# Mutating a nanobody against a phage protein from Bacilli

Target phage protein: MIEDVEKLAMLYDRVMENLQEFSMPAEEQIKKLKGFPVADEVASDFSDITLNYAKELFENAWITLEQYQQFLNIDEKLDDMSKDKELWCEEALRNASEWEKCREAGAELLTSLGY

Starting nanobody: EVQLVESGGGLVQPGGSLRLSCAASGFRFSRYSMGWFRQAPGQEREFVAWIYGYTGSTYYSDSAKGRFTISRDNAKNTVYLQMNSLKPEDTGVYFCAKVTVRLAELGILASWGQGTQVTVSS

Modelled complex:
Amino acid sequence: MIEDVEKLAMLYDRVMENLQEFSMPAEEQIKKLKGFPVADEVASDFSDITLNYAKELFENAWITLEQYQQFLNIDEKLDDMSKDKELWCEEALRNASEWEKCREAGAELLTSLGY
Amino acid sequence: EVQLVESGGGLVQPGGSLRLSCAASGFRFSRYSMGWFRQAPGQEREFVAWIYGYTGSTYYSDSAKGRFTISRDNAKNTVYLQMNSLKPEDTGVYFCAKVTVRLAELGILASWGQGTQVTVSS
């Protein structure tokens, strides 16, 4: 239906925007989200918004199971990282390999989705 | 089905304290950021306090900083707002929300409770 396609296109656009932010260099994330706890904003945007939209896109065959699994893998990584409080500051966002791997995983997803 | 039930409101004198509770069900509580908002008569709903999902980090409006504390108990699926040093300006209906937008982009994509009335008057 027209409503379904328009809705899914909006979800897809938002996912792409969120993944671009999730994957950009840490200094750009910090600049964009100035005044907020940047690491928490980046991570919660993924779980609160991006992952939910990705699920709906998958259920409507707009993305593949393999692509959806990549979103789930990022969520699992972020959840594991939440066990280490030292990872949740701007210095860690800039310098920790865990965050660099998150940004790399996001960039890989963007490429897979045709960005 | 997402359900949010606020409680703990009431009448209190200026300088007093209240503890609001929000019992949540119907979603994976520990993963979601939660927020408290309030609405005075004739005013738009305004942000009060925020607690992030993964870490439990908190963020407050300028009017709440230093007086209010948001916390969560994931075992009980409950969010709290401890309000101290209450002022008449804090009067309003307080809502908790399961949000589906980030704090930096506050918007209409939230599930709300019914609200609990807080009245601060002498």

The target site was largely helical and acidic, including D40, E41, D45, D48, D75 and D79, with nonpolar surface at loop residues F36, P37 and W88. All three nanobody binding loops, CDR1 to CDR3, reached it.

Numbering is sequential along each chain, and residues belong to the nanobody unless marked as the target's. All structures and outcomes were computed predictions, untested by experiment. Each candidate was compared with its parent, the best design so far.

## T55→S + V101→G + A104→I

T55 in CDR2 hydrogen-bonded to target D40 and touched target W88. In CDR3, V101 grazed target I49, and A104 met target F36 and E41.

Predicted affinity increased, and this candidate became the parent. S55 added a backbone hydrogen bond to target D40, G101 made one to target D48, and I104 lay against target L33 and F36. Smaller residues at 55 and 101 may have let the backbone approach, although no mutation was tested alone.

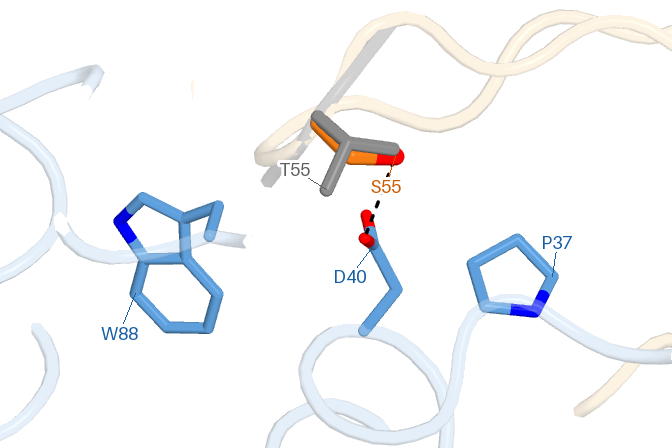
T55→S near target P37, D40 and W88, with the old side chain gray, the new orange and target residues blue. Only one of the repeated predictions is pictured each time, with dashes for its possible hydrogen bonds; only those that persist from model to model count as bonds in the text.

## Y32→H + S33→N + S57→T

In CDR1, Y32 brushed target D48 and S33 had no lasting partner. S57 rested on target P37.

The combination was computed to be favorable and was carried forward. H32 and N33 hydrogen-bonded to target D48 and S44, respectively, while T57 kept the proline contact. Better polar pairing with the helix plausibly helped.

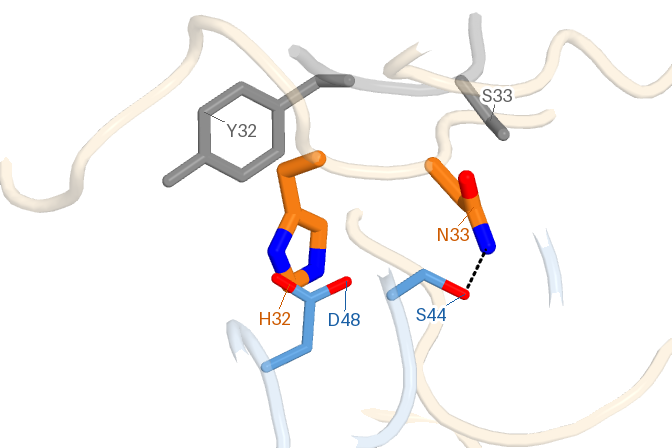
Y32→H + S33→N beside target S44 and D48.

## G53→A + T100→N + I104→S + E105→G

G53 skimmed target D40, T100 touched target I49, and I104 touched target F36. E105 lacked a regular partner.

This candidate outperformed the parent in silico and replaced it. S104 kept the phenylalanine contact and hydrogen-bonded to target E41 through backbone and side chain; the other new residues made little contact. The hydroxyl may have helped, as may removing a negative charge near an acidic target.

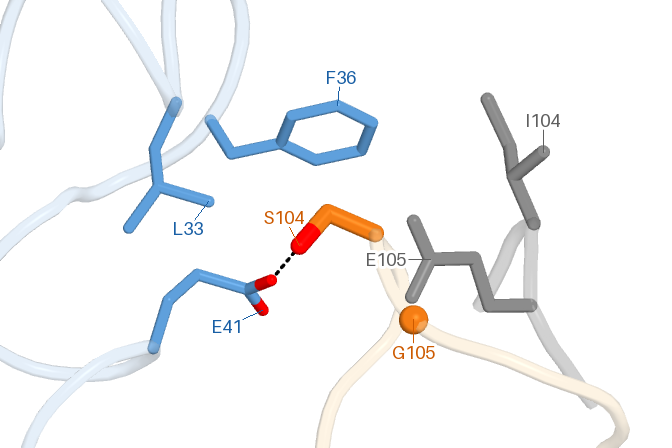
I104→S + E105→G with target L33, F36 and E41.

## R31→N + Y54→H + S55→R + T57→D

R31 formed salt bridges with target D75 and D79, and Y54 nestled among target D40, A43, S82 and W88. S55 bonded to target D40, and T57 touched target P37.

Predicted affinity was much lower. N31 and H54 made hydrogen bonds, but the salt bridges at 31 vanished, R55 abandoned target D40, and D57 placed a like charge beside that aspartate. Poorer charge matching probably contributed.

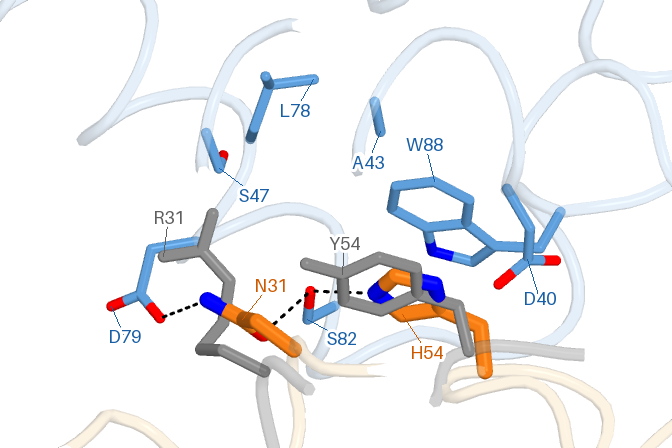
Y54→H + R31→N with target D40, D79, S82 and W88.

## S55→Y + G101→T + L103→N

S55 and G101 hydrogen-bonded to target D40 and D48, respectively, while L103 contacted target F36 and E41.

A large predicted loss followed, and the nanobody shifted. Y55 lay against target K85 and W88, and both T101 and N103 bonded to target D45. These contacts apparently could not replace those surrendered at target D40 and F36.

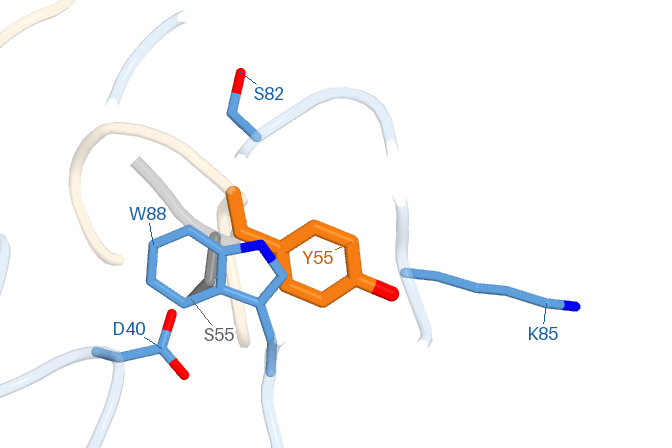
S55→Y with target D40, K85 and W88.

## Y52→F + Y54→W + R102→L

Y52 hydrogen-bonded to target E41, Y54 lay against target A43 and W88, and R102 formed a salt bridge with target E21.

The candidate underperformed badly in silico. Both new rings preserved the packing, but F52 lacked the hydrogen bond and L102 the salt bridge, suggesting that nonpolar contact alone was insufficient.

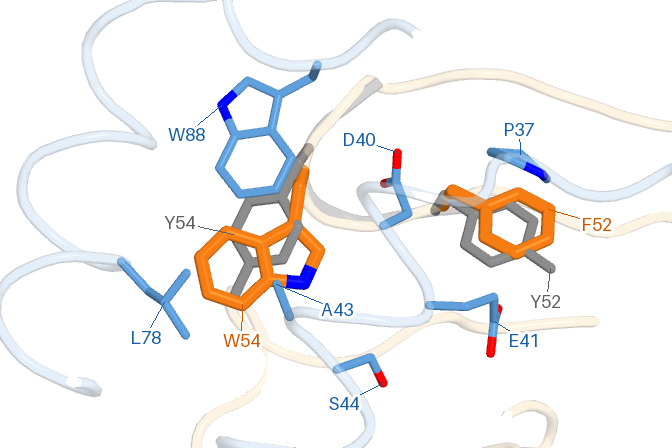
Y54→W + Y52→F among target P37, E41, A43 and W88.

## S55→R + Y59→H + S104→L

S55, Y59 and S104 hydrogen-bonded to the target at D40, the G35 backbone and E41, respectively.

Predicted affinity decreased sharply. R55 leaned on target W88 instead, and H59 and L104 disengaged. Losing these hydrogen bonds likely outweighed any benefit of added positive charge.

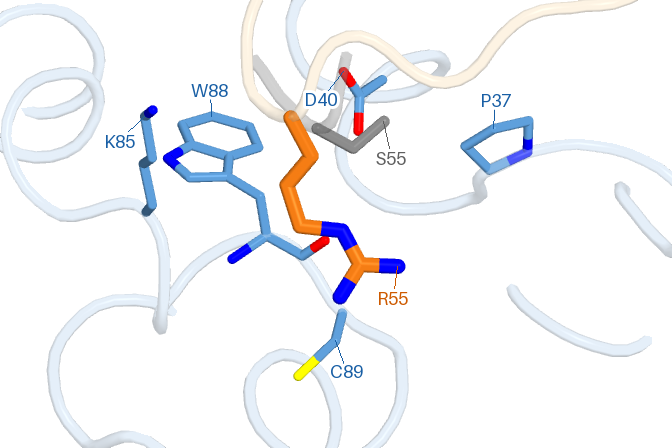
S55→R near target D40, W88 and C89.

## A53→Y + Y59→F + L103→I

A53 grazed target D40, Y59 contacted target G35 and P37, and L103 met target F36 and E41.

Predicted affinity was essentially unchanged, so the parent stayed. Y53 gained a hydrogen bond to target D48, F59 lost its bond but packed against target F36 and P37, and I103 behaved like leucine. The mutations may have been individually mild or mutually offsetting.

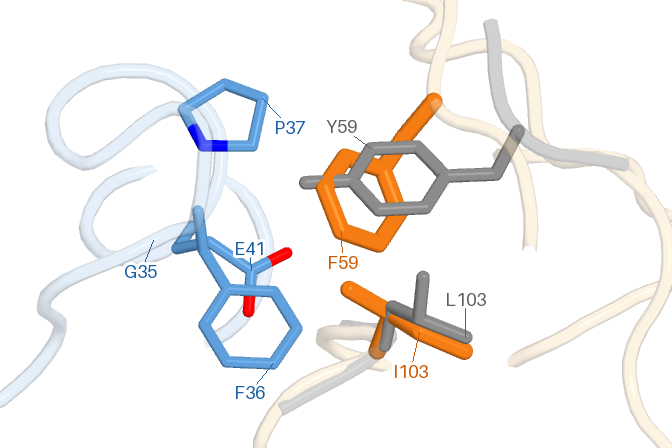
Y59→F + L103→I beside target G35, F36, P37 and E41.

## Y52→L + L103→F + S104→D

All three original residues hydrogen-bonded to target E41, and L103 and S104 also touched target F36.

The set was computed to be unfavorable. F103 preserved its predecessor's contacts, whereas L52 and D104 lost the glutamate. Neither side chain normally donates a hydrogen bond, a plausible reason.

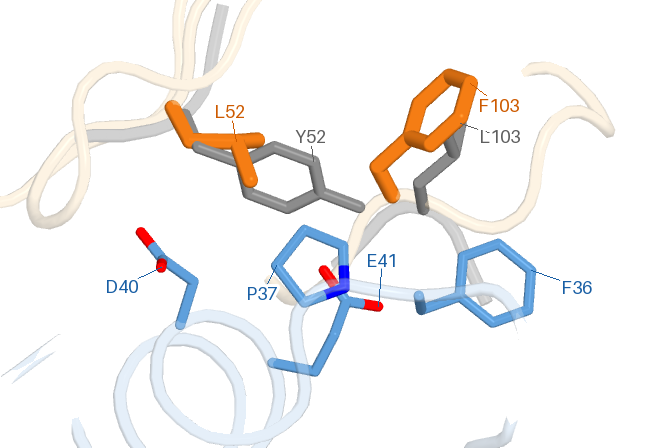
Y52→L + L103→F with target F36, P37, D40 and E41.

## A53→K + Y54→G + S55→D + Y59→K

A53, Y54 and S55 bordered target D40, with Y54 extending to target W88. Y59 met target G35 and P37.

The predicted loss was large. Although K53 formed a salt bridge with target D40, D55 brought a negative charge near it, G54 offered no ring for packing, and K59 scarcely reached the target. One new ion pair seemingly could not compensate.

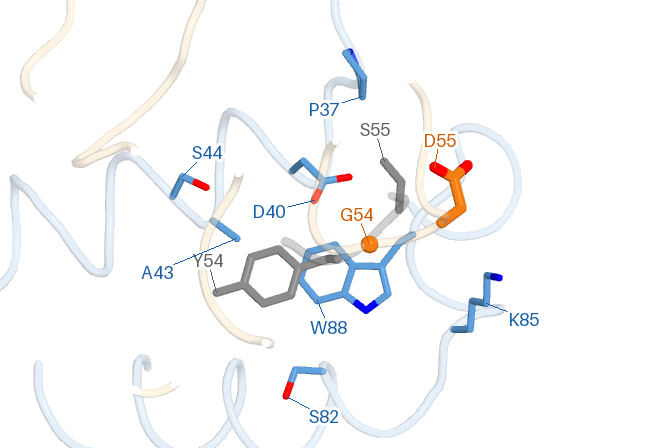
Y54→G + S55→D near target D40, A43, S82 and W88.

## Y52→L + Y59→R + R102→Y + S104→L

Y52 and S104 bonded to target E41, Y59 to target G35, and R102 paired with target E21.

This candidate's predicted affinity was far lower. L52 and L104 retained some packing, while R59 and Y102 made only glancing contact. All those polar links disappeared, which probably explained the decline.

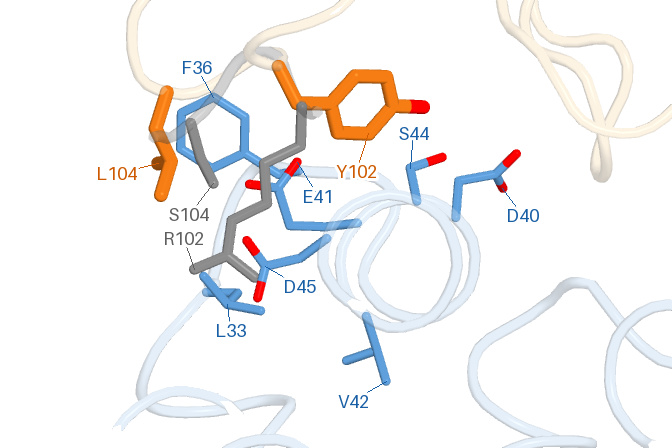
R102→Y + S104→L with target F36, E41 and D45.

## R31→L + T57→I + L106→W

R31 engaged target S47, D75 and D79, T57 touched target P37, and L106 had no consistent contact.

In silico, the candidate greatly underperformed. I57 kept the proline contact and W106 found no partner, so the likeliest cause was L31, which could not pair with the aspartates.

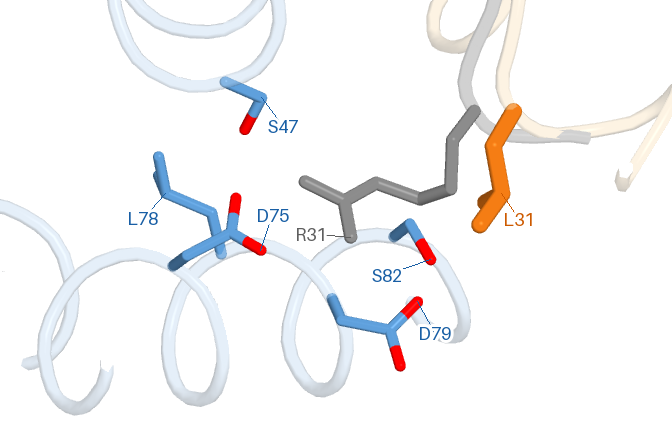
R31→L beside target S47, D75 and D79.

## R31→F + Y52→F + R102→S

R31 paired with target D75 and D79, R102 paired with target E21, and Y52 bonded to target E41.

These mutations were computed to be strongly unfavorable. F31 and F52 provided only packing, while S102 hydrogen-bonded to target D45. Neutral contacts appeared to be poor substitutes for the arginine salt bridges.

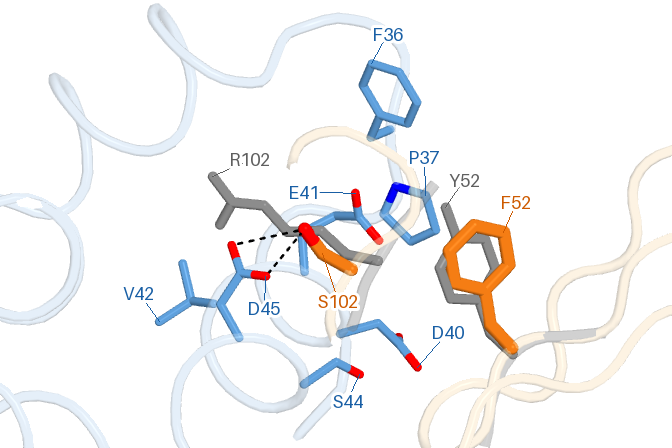
R102→S + Y52→F with target P37, D40, E41 and D45.

## Y54→F + N100→R + L106→E

Y54 contacted target D40, A43, S82 and W88. N100 brushed target D48 and I49, and L106 was unengaged.

Predicted affinity decreased. F54 lost only the alanine contact, while R100 bonded to the backbone of target D48 and E106 formed a salt bridge with target R14. The contacts did not readily explain the result.

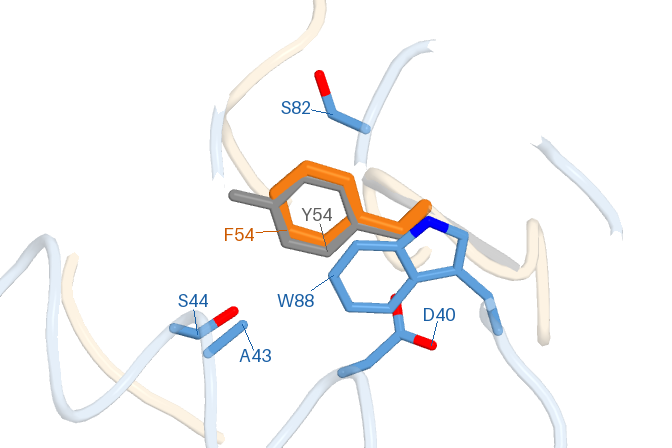
Y54→F among target D40, A43, S82 and W88.

## R31→Y + Y54→L + G101→S + R102→K

R31 and R102 held their salt bridges, Y54 lay against target A43 and W88, and G101 made a backbone hydrogen bond to target D48.

The result was a steep predicted loss. Y31 hydrogen-bonded to target D75, L54 packed less widely, S101 disengaged, and K102 paired with target D45 instead of E21. Neighboring backbone bonds to target E41 also vanished, suggesting that CDR3 sat less well.

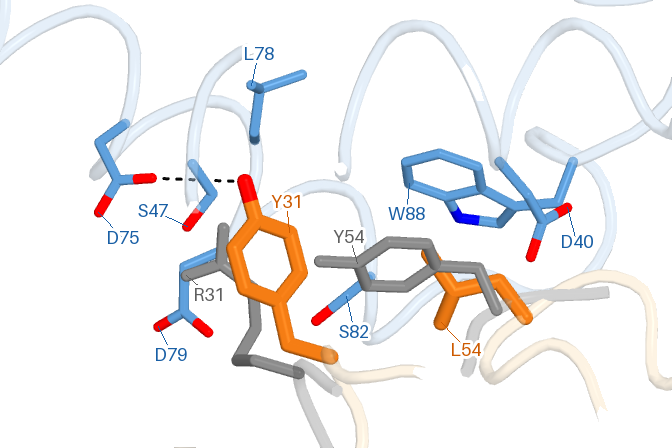
R31→Y + Y54→L with target D40, D75, D79 and W88.

## R28→T + L103→R + S104→L + L106→P

R28 formed a salt bridge with target D79, L103 and S104 contacted target F36 and E41, and L106 had no stable partner.

Predicted affinity was lower than the parent's. R103 only skimmed target E41, and the other new residues made no persistent contact. Losses in both CDR1 and CDR3 may have contributed.

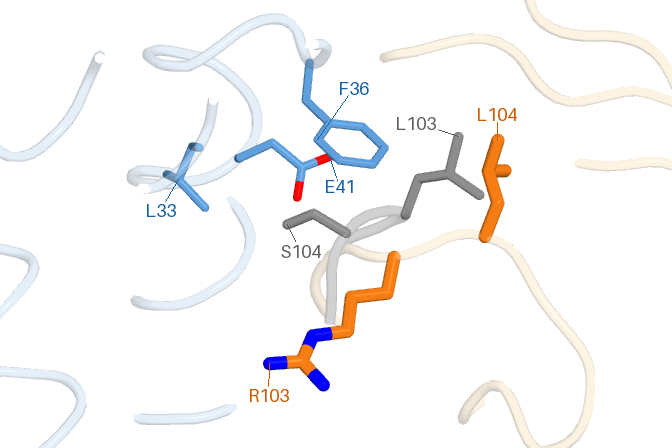
L103→R + S104→L near target L33, F36 and E41.

## The resulting nanobody

The third candidate was best overall, with a confidently modelled interface and much higher predicted affinity than the start. It carried Y32→H + S33→N + G53→A + T55→S + S57→T + T100→N + V101→G + A104→S + E105→G.

Final sequence: EVQLVESGGGLVQPGGSLRLSCAASGFRFSRHNMGWFRQAPGQEREFVAWIYAYSGTTYYSDSAKGRFTISRDNAKNTVYLQMNSLKPEDTGVYFCAKVNGRLSGLGILASWGQGTQVTVSS

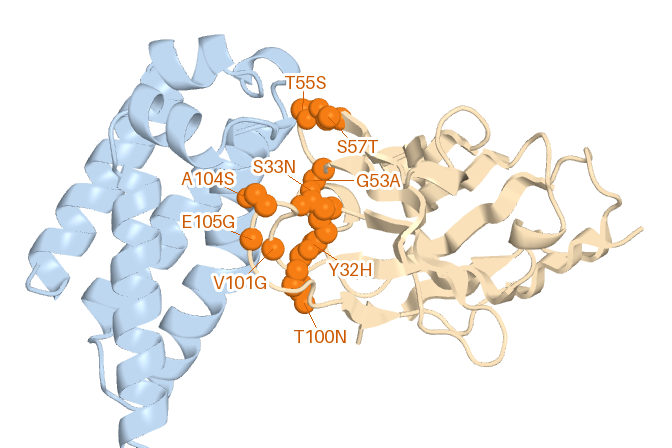
The final complex, with the target pale blue, the nanobody pale orange and side chains that differ from the start as orange spheres.

## What this target wants

Because mutations came in groups, preferences at single positions remain inferences. The predictions favored arginines at 31 and 102, facing target D75, D79 and E21. They also favored hydroxyl donors, with S55 for target D40 and Y52 and S104 for target E41, along with glycine at 101 beside target D48.

For packing, they favored tyrosine at 54 against target A43 and W88, tyrosine or phenylalanine at 59 against target P37, and leucine or isoleucine at 103 against target F36. They argued against neutralizing the arginines, replacing the serines at 55 and 104 with bulky residues, or placing acidic side chains beside target D40 and E41.